Side-chain changes in a minibinder against a Nocardia WXG100 protein

The starting design is a 94-residue minibinder that lays two helices along the helices of its target, a WXG100 family type VII secretion target from Nocardia. All structures and binding outcomes here come from computation, not experiment.

Target sequence: MGGGADSFAVDIAALRIAAATLRDSAESLRLQARRIDEHMFGIGNDEAGRNYAEHGMSVHRGLEHLAGWLRDWATATATTASGLDTAVTEYERTDRERAEQTPR

Starting design: DDDDDDFDEEDLEILEEMEELLRRELKITKKNLKKLDEKIEELEDYLKSDGGSPYDKAQAKDYIARLENLKKKMKKQKEDLEEAIEIVKKLKKQ

Here is the predicted structure of the unmutated complex.
Amino acid sequence: MGGGADSFAVDIAALRIAAATLRDSAESLRLQARRIDEHMFGIGNDEAGRNYAEHGMSVHRGLEHLAGWLRDWATATATTASGLDTAVTEYERTDRERAEQTPR
Amino acid sequence: DDDDDDFDEEDLEILEEMEELLRRELKITKKNLKKLDEKIEELEDYLKSDGGSPYDKAQAKDYIARLENLKKKMKKQKEDLEEAIEIVKKLKKQ
């Protein structure tokens, strides 16, 4: 119902932009988690037959925890983005159907 | 004639669901921004310590920079969520 069609369209676009921001954030979180995983493989250097993995155990464990935390955050954020997009779509559909059935 | 109908109640329910999603995500974003600051501080404290190899300290510096960039993105997310909440509140008052 809001103001004219322009105001409603602007409001819907802003809500979809918020969902897109959440998806971009989730991707950024996943990228950082993947980079941590890649660096942990480089730190190990264990293919040379040495016990360098033992030298980096405490740092390795801390980085695994950080990567896991970033992935959990990314998953939650992506779920919210999908929920928001779904809700916006349903609201937009319901509002359109109401306008078509009972014009004022 | 037939007045406003059950669709107004359905619209309100959808908007309330949107607001709840947004407010919960905003709370998580604020909490995790604080945790991000804590992680950065832990790495900075590691840099000041006498332990660790030069390689490990170079890695800590790299991760600090990456987490600072991530923090900037999450602050923008926080602002966008706050704006979206205000839009949903505006729609609910129609």
């Amino acid at each position: 119902m809001g103001g004219g069609a322009d105001s409603f369209a602007v409001d819907i676009a802003a809500l979809r932009i918020a969902a897109a921001t959440l998806r971009d954030s989730a991707e950024s979180l996943r990228l950082q988690a993947r980079r941590i995983d890649e660096h942990m493989f480089g730190i190990g250097n264990d293919e040379a037959g040495r016990n360098y993995a033992e030298h980096g155990m405490s740092v390795h464990r801390g980085l695994e925890h950080l990567a896991g935390w970033l992935r959990d955050w990314a998953t939650a954020t992506a779920t919210t983005a999908s929920g928001l997009d779904t809700a916006v779509t349903e609201y937009e559909r319901t509002d359109r159907e109401r306008a078509e059935q009972t014009p004022r | 004639d037939d007045d406003d109908d059950d669709f107004d109640e359905e619209d309100l329910e959808i908007l309330e669901e949107m607001e709840e999603l947004l407010r919960r995500e905003l709370k998580i974003t604020k909490k995790n921004l604080k945790k991000l600051d804590e992680k950065i501080e832990e790495l900075e404290d590691y840099l000041k310590s006498d332990g660790g190899s030069p390689y490990d300290k170079a890695q800590a510096k790299d991760y600090i920079a990456r987490l600072e960039n991530l923090k900037k993105k999450m602050k923008k997310q926080k602002e966008d969520l706050e704006e979206a909440i205000e839009i949903v509140k505006k729609l609910k008052k129609q």

The binder's first helix runs along the target from Tyr91 to Trp69, and its second returns from target His39 to Asp11. Each trial alters the best design so far, called the reference, and is compared with it.

Trial 1 combines p.Asp11Phe and p.Leu81Lys. Binder Asp11 touches target Tyr91 and forms a salt bridge with Arg98, close to the like charge of Asp95; binder Leu81 rests against target Leu22. Relative to the reference, the pair probably binds far worse. No reliable bound arrangement emerges, so the lost salt bridge, the charge introduced at a nonpolar contact, or both could be responsible.

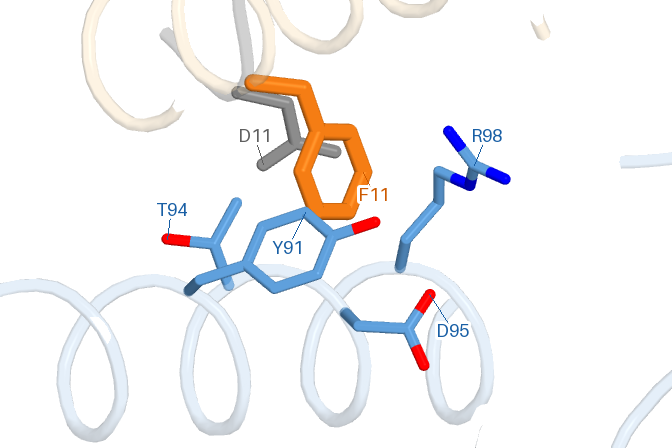
The p.Asp11Phe site, with the old side chain gray, the new one orange, and target Tyr91, Thr94, Asp95 and Arg98 blue. These views use one predicted model apiece and draw its polar contacts as dashes; a bond that most other predictions lack is treated as absent in the text.

Trial 2 pairs p.Leu81Lys, facing target Leu22, with p.Lys90Leu, which replaces a lysine salt-bridged to target Asp11. All told, this variant is predicted to bind much more weakly. Again the binder cannot be placed with confidence. The shared Lys81 suggests that charge is unwelcome beside target Leu22, although neither trial isolates it.

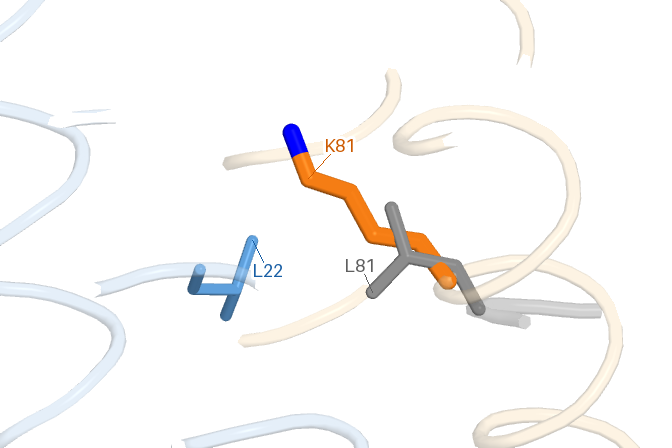
The p.Leu81Lys site with target Leu22.

Trial 3 makes p.Lys35Val, where the lysine lies against target Trp69. The change is expected to spare affinity, and the reference stands. Valine touches the same ring, suggesting that this contact needs only a nonpolar surface.

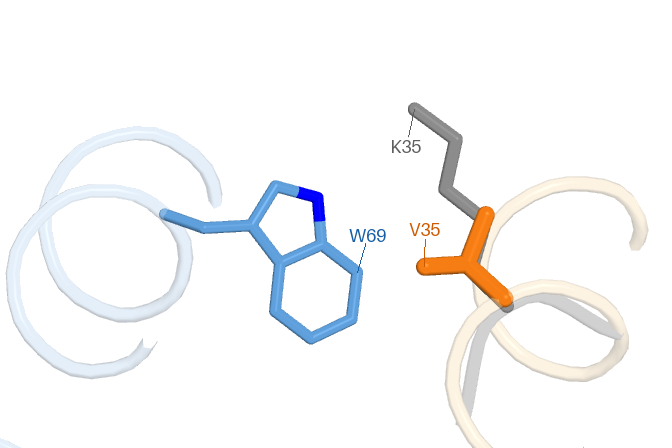
The p.Lys35Val site with target Trp69.

Trial 4 makes p.Leu36Lys at the next position, which also contacts target Trp69. The variant's predicted affinity decreases sharply. Lys36 finds no stable partner, the binder shifts, and binder Tyr63 loses its contacts with target Ile36 and His39. A charged group probably cannot fill the leucine's hydrophobic role.

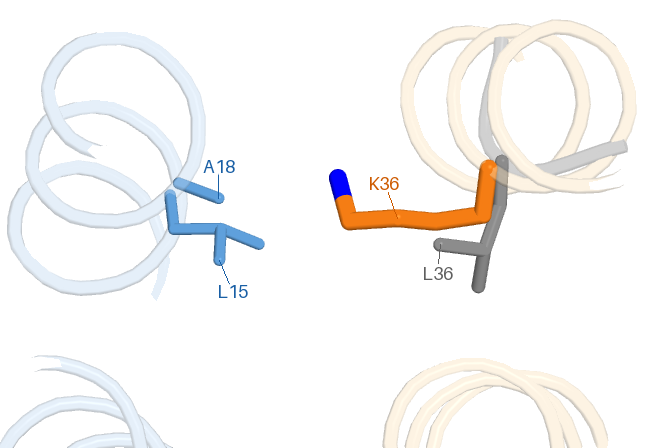
The p.Leu36Lys site with target Leu15 and Ala18, the old binder superimposed on the new pose.

Trial 5 tries p.Ile87Tyr, replacing an isoleucine that sits against target Asp11 and Leu15. Binding drops, per the model. The tyrosine meets target Ala14 instead. Binder Met18 gains contact with target Leu15, but binder Lys90 loses its salt bridge and binder Tyr63 its hydrogen bond to target His39. The ring may be too bulky for the isoleucine's place.

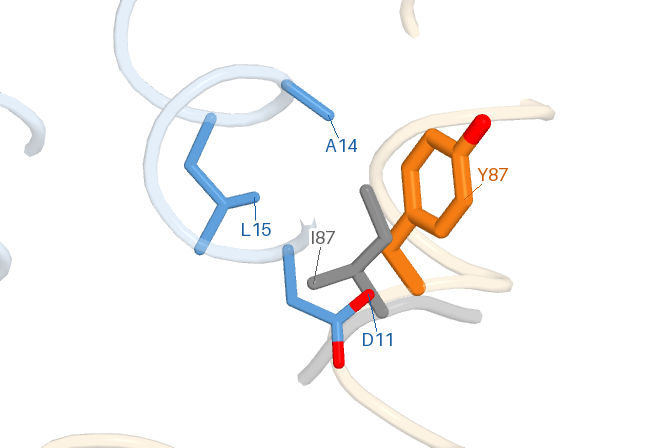
The p.Ile87Tyr site with target Asp11, Ala14 and Leu15.

Trial 6 makes p.Leu70Ser, where the leucine covers target Ser28 and Leu29. The predicted outcome is a loss of binding strength. Serine only grazes target Gln32, and binder Tyr63 again loses its hydrogen bond. A small polar side chain probably leaves this patch underfilled.

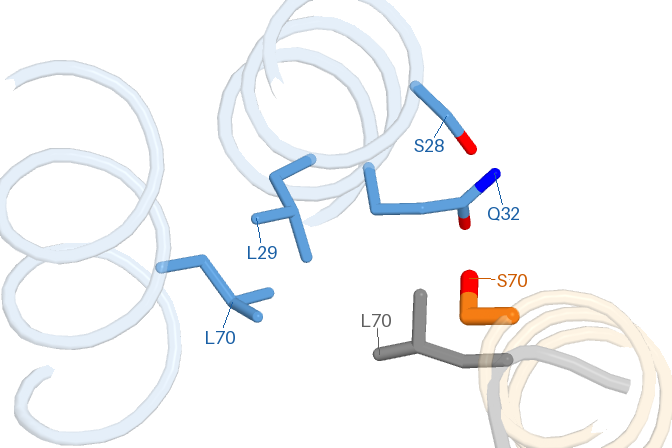
The p.Leu70Ser site with the target's Ser28, Leu29, Gln32 and Leu70.

Trial 7 combines p.Asp8Glu and p.Tyr55Arg. Binder Asp8, in a loop, brushes target Arg98, while binder Tyr55 contacts target Ile43. The pair probably binds about the same as the reference and is not kept. Glu8 remains marginal and Arg55 has no lasting contact, which suggests that the tyrosine's contact contributes little.

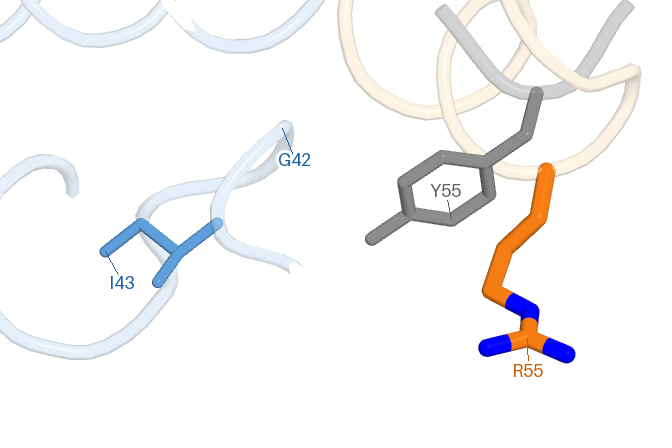
The p.Tyr55Arg site with target Gly42 and Ile43.

Trial 8 makes p.Asp5Asn at a loop position with no persistent target contact. All told, the variant is modelled to bind no differently. Asn5 is equally unengaged, the likely reason, although binder Arg66 loses contact with target Arg35.

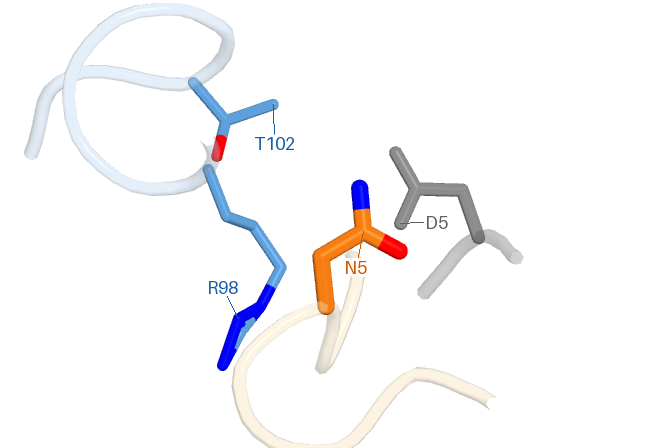
The p.Asp5Asn site with target Arg98 and Thr102, the old binder superimposed on the new pose.

Trial 9 lengthens the same free aspartate with p.Asp5Glu. The change leaves computed affinity about where it was. Glu5 also finds no partner. The hydrogen bond from binder Tyr63 to target His39 disappears here too, so its loss alone is unlikely to explain the earlier declines.

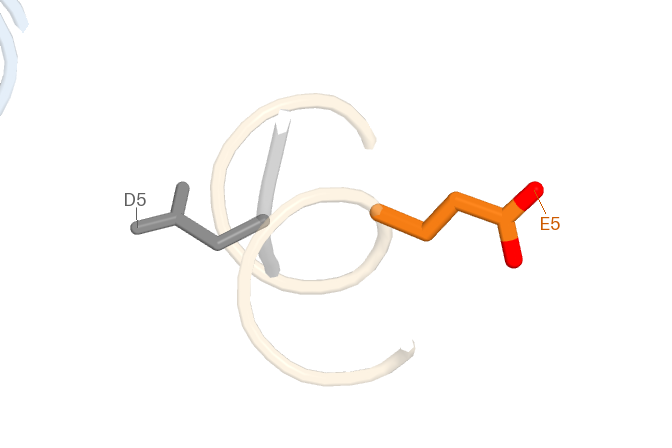
The p.Asp5Glu site, the old binder superimposed on the new pose, with no target residue near enough to draw.

Trial 10 makes p.Asp4Phe at another loop aspartate without a regular partner. Predicted affinity is maintained, and the starting design remains the reference. Phe4 does not settle on the target either; a hydrophobic ring presumably adds little without a surface to cover.

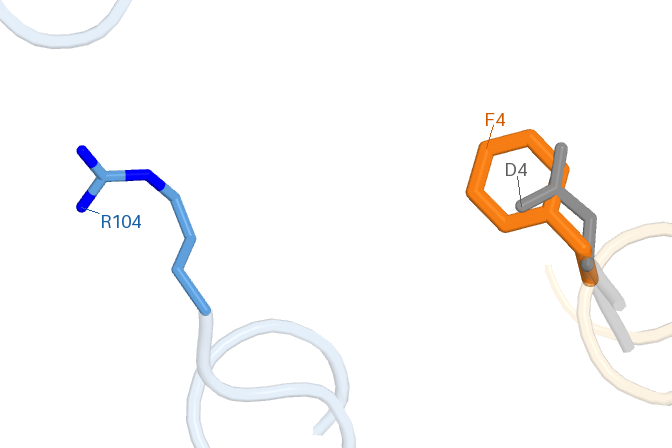
The p.Asp4Phe site with target Arg104.

Trial 11 tries p.Met18Val, where the methionine nestles among target Leu84, Ala87, Val88 and Tyr91. Modelled binding drops steeply. Valine reaches only Ala87. Its short, branched side chain probably cannot fill the hydrophobic hollow that flexible methionine occupies, and it is also less suited to a helix.

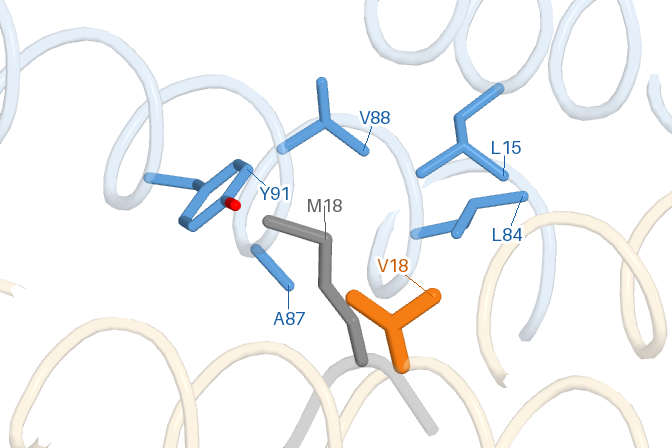
The p.Met18Val site with target Leu15, Leu84, Ala87, Val88 and Tyr91.

Trial 12 combines p.Leu15Ile and p.Lys39Arg. Binder Leu15 leans on target Tyr91, and binder Lys39 skims target Leu66 and Trp69. The outcome is no real change in predicted binding, and neither is carried forward. Ile15 keeps the Tyr91 contact, while Arg39 only brushes target His65 and Leu66. Binder Asp56 and Gln59 gain contact with target Phe41, and binder Tyr63 trades its contacts with target His39 for a hydrogen bond to that residue's backbone. Both changes conserve side-chain character, which may explain the tolerance.

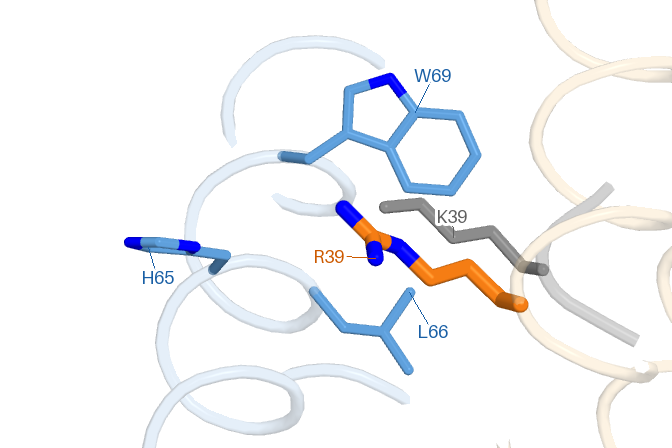
The p.Lys39Arg site with target His65, Leu66 and Trp69.

Trial 13 combines p.Asn32Asp and p.Met74Lys. Binder Asn32 contacts target Trp69 and Trp73, and binder Met74 lies among target Ser25, Leu29 and Trp73. Relative to the reference, the pair probably binds far worse. Both new residues keep these neighbours, with hydrogen bonds from Asp32 to target Trp73 and Lys74 to target Ser25, while binder Lys73 loses its salt bridge to target Asp24. Burying charge in this largely nonpolar region may cost more than the bonds repay, but the two changes cannot be separated.

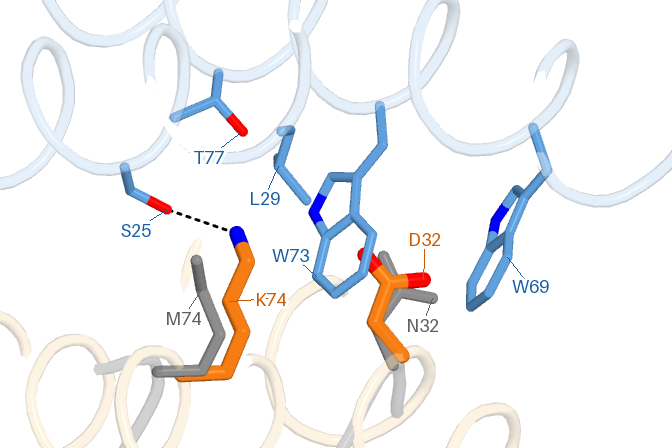
The p.Met74Lys and p.Asn32Asp sites with target Ser25, Leu29, Trp69, Trp73 and Thr77.

Trial 14 makes p.Lys73Asn, replacing the lysine that pairs with target Asp24 and hydrogen-bonds to Ser28. All told, the variant is expected to bind no differently, and it is set aside. Asn73 scarcely reaches target Ser28, while binder Asn32 gains a hydrogen bond to target Trp69. The salt bridge appears dispensable, unless the new bond compensates.

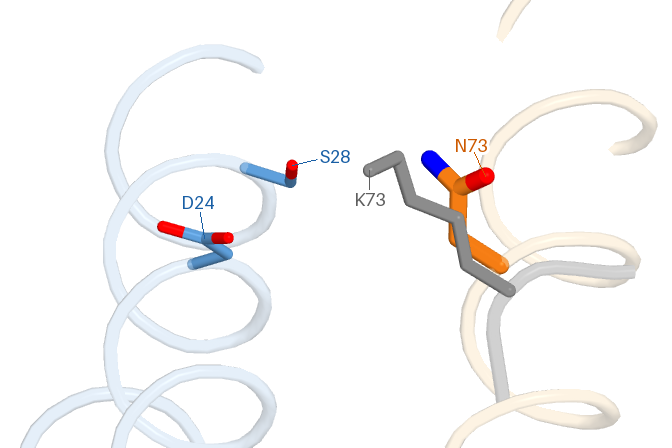
The p.Lys73Asn site with target Asp24 and Ser28.

Trial 15 makes p.Glu25Gln, where the glutamate touches target Leu22 and hydrogen-bonds to Thr77 and Thr80. The change boosts predicted affinity, and the variant becomes the reference. Gln25 bonds to both threonines but leaves Leu22, and binder Arg66 loses contact with target Gln32. A neutral amide probably satisfies the hydroxyls without the cost of stripping water from a charge.

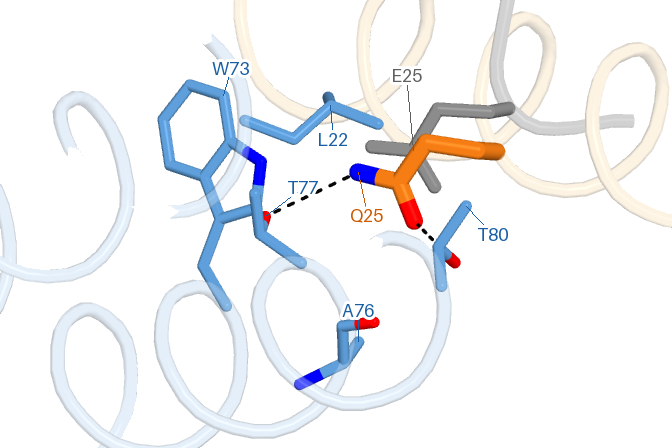
The p.Glu25Gln site with target Leu22, Trp73, Ala76, Thr77 and Thr80.

Trial 16 adds p.Lys35Arg and p.Lys39Met to this reference, in which binder Lys35 rests on target Trp69 and binder Lys39 grazes target His65 and Leu66. Computed affinity increases, and both changes are kept. Arg35 stays on Trp69, while Met39 settles against target Gly62, Leu63 and Leu66. Binder Thr29 and Leu36 gain contact with target Trp73, and binder Glu42 hydrogen-bonds to target Ser58. Binder Asn32 and Leu36 leave target Trp69, and binder Phe7 leaves target Arg98. Methionine's nonpolar fit is a plausible reason for the gain, though neither change is tested alone.

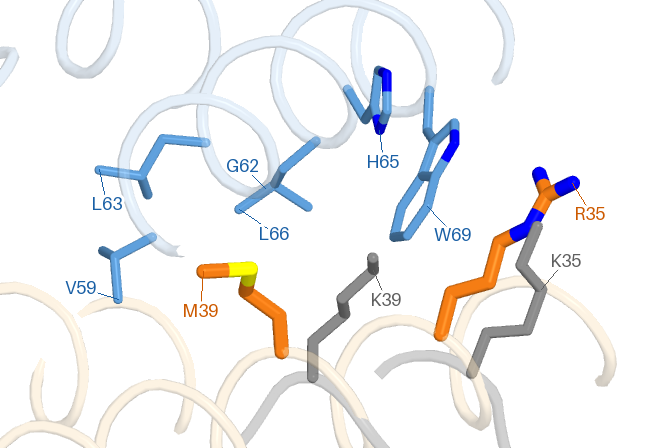
The p.Lys39Met and p.Lys35Arg sites with target Val59, Gly62, Leu63, His65, Leu66 and Trp69.

The best design carries p.Glu25Gln, p.Lys35Arg and p.Lys39Met. It is predicted to bind far better than the start, with a confidently modelled interface.

Final design: DDDDDDFDEEDLEILEEMEELLRRQLKITKKNLKRLDEMIEELEDYLKSDGGSPYDKAQAKDYIARLENLKKKMKKQKEDLEEAIEIVKKLKKQ

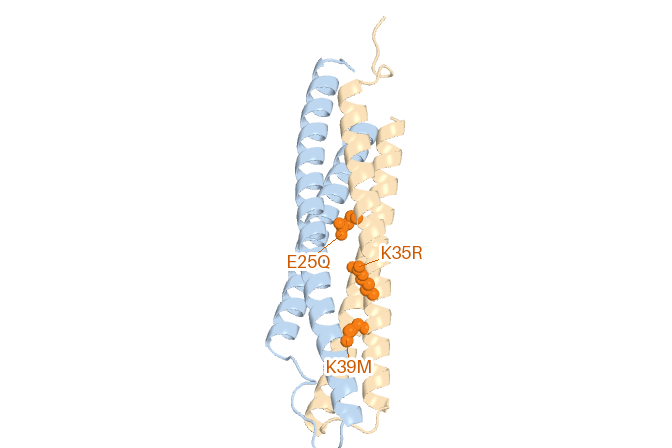
The final complex, with the target pale blue, the binder pale orange and the side chains that differ from the start as orange spheres.

Against this target, the predictions favor well-fitted hydrophobic side chains along both binder helices: a long one at 18 for the hollow around target Leu84 and Val88, leucine at 36 near the target tryptophans, leucine at 70 by target Leu29, and isoleucine at 87 by target Leu15. Paired changes suggest, less firmly, nonpolar residues at binder positions 39, 74 and 81. At binder position 25, a neutral hydrogen-bonding side chain is favored opposite target Thr77 and Thr80. The binder's amino-terminal loop and positions 35, 55 and 73 tolerate the substitutions tried. The predictions argue against shrinking the hydrophobic anchors, placing a bulky ring at 87, or introducing charge into the nonpolar core of the interface, even where it can form a hydrogen bond.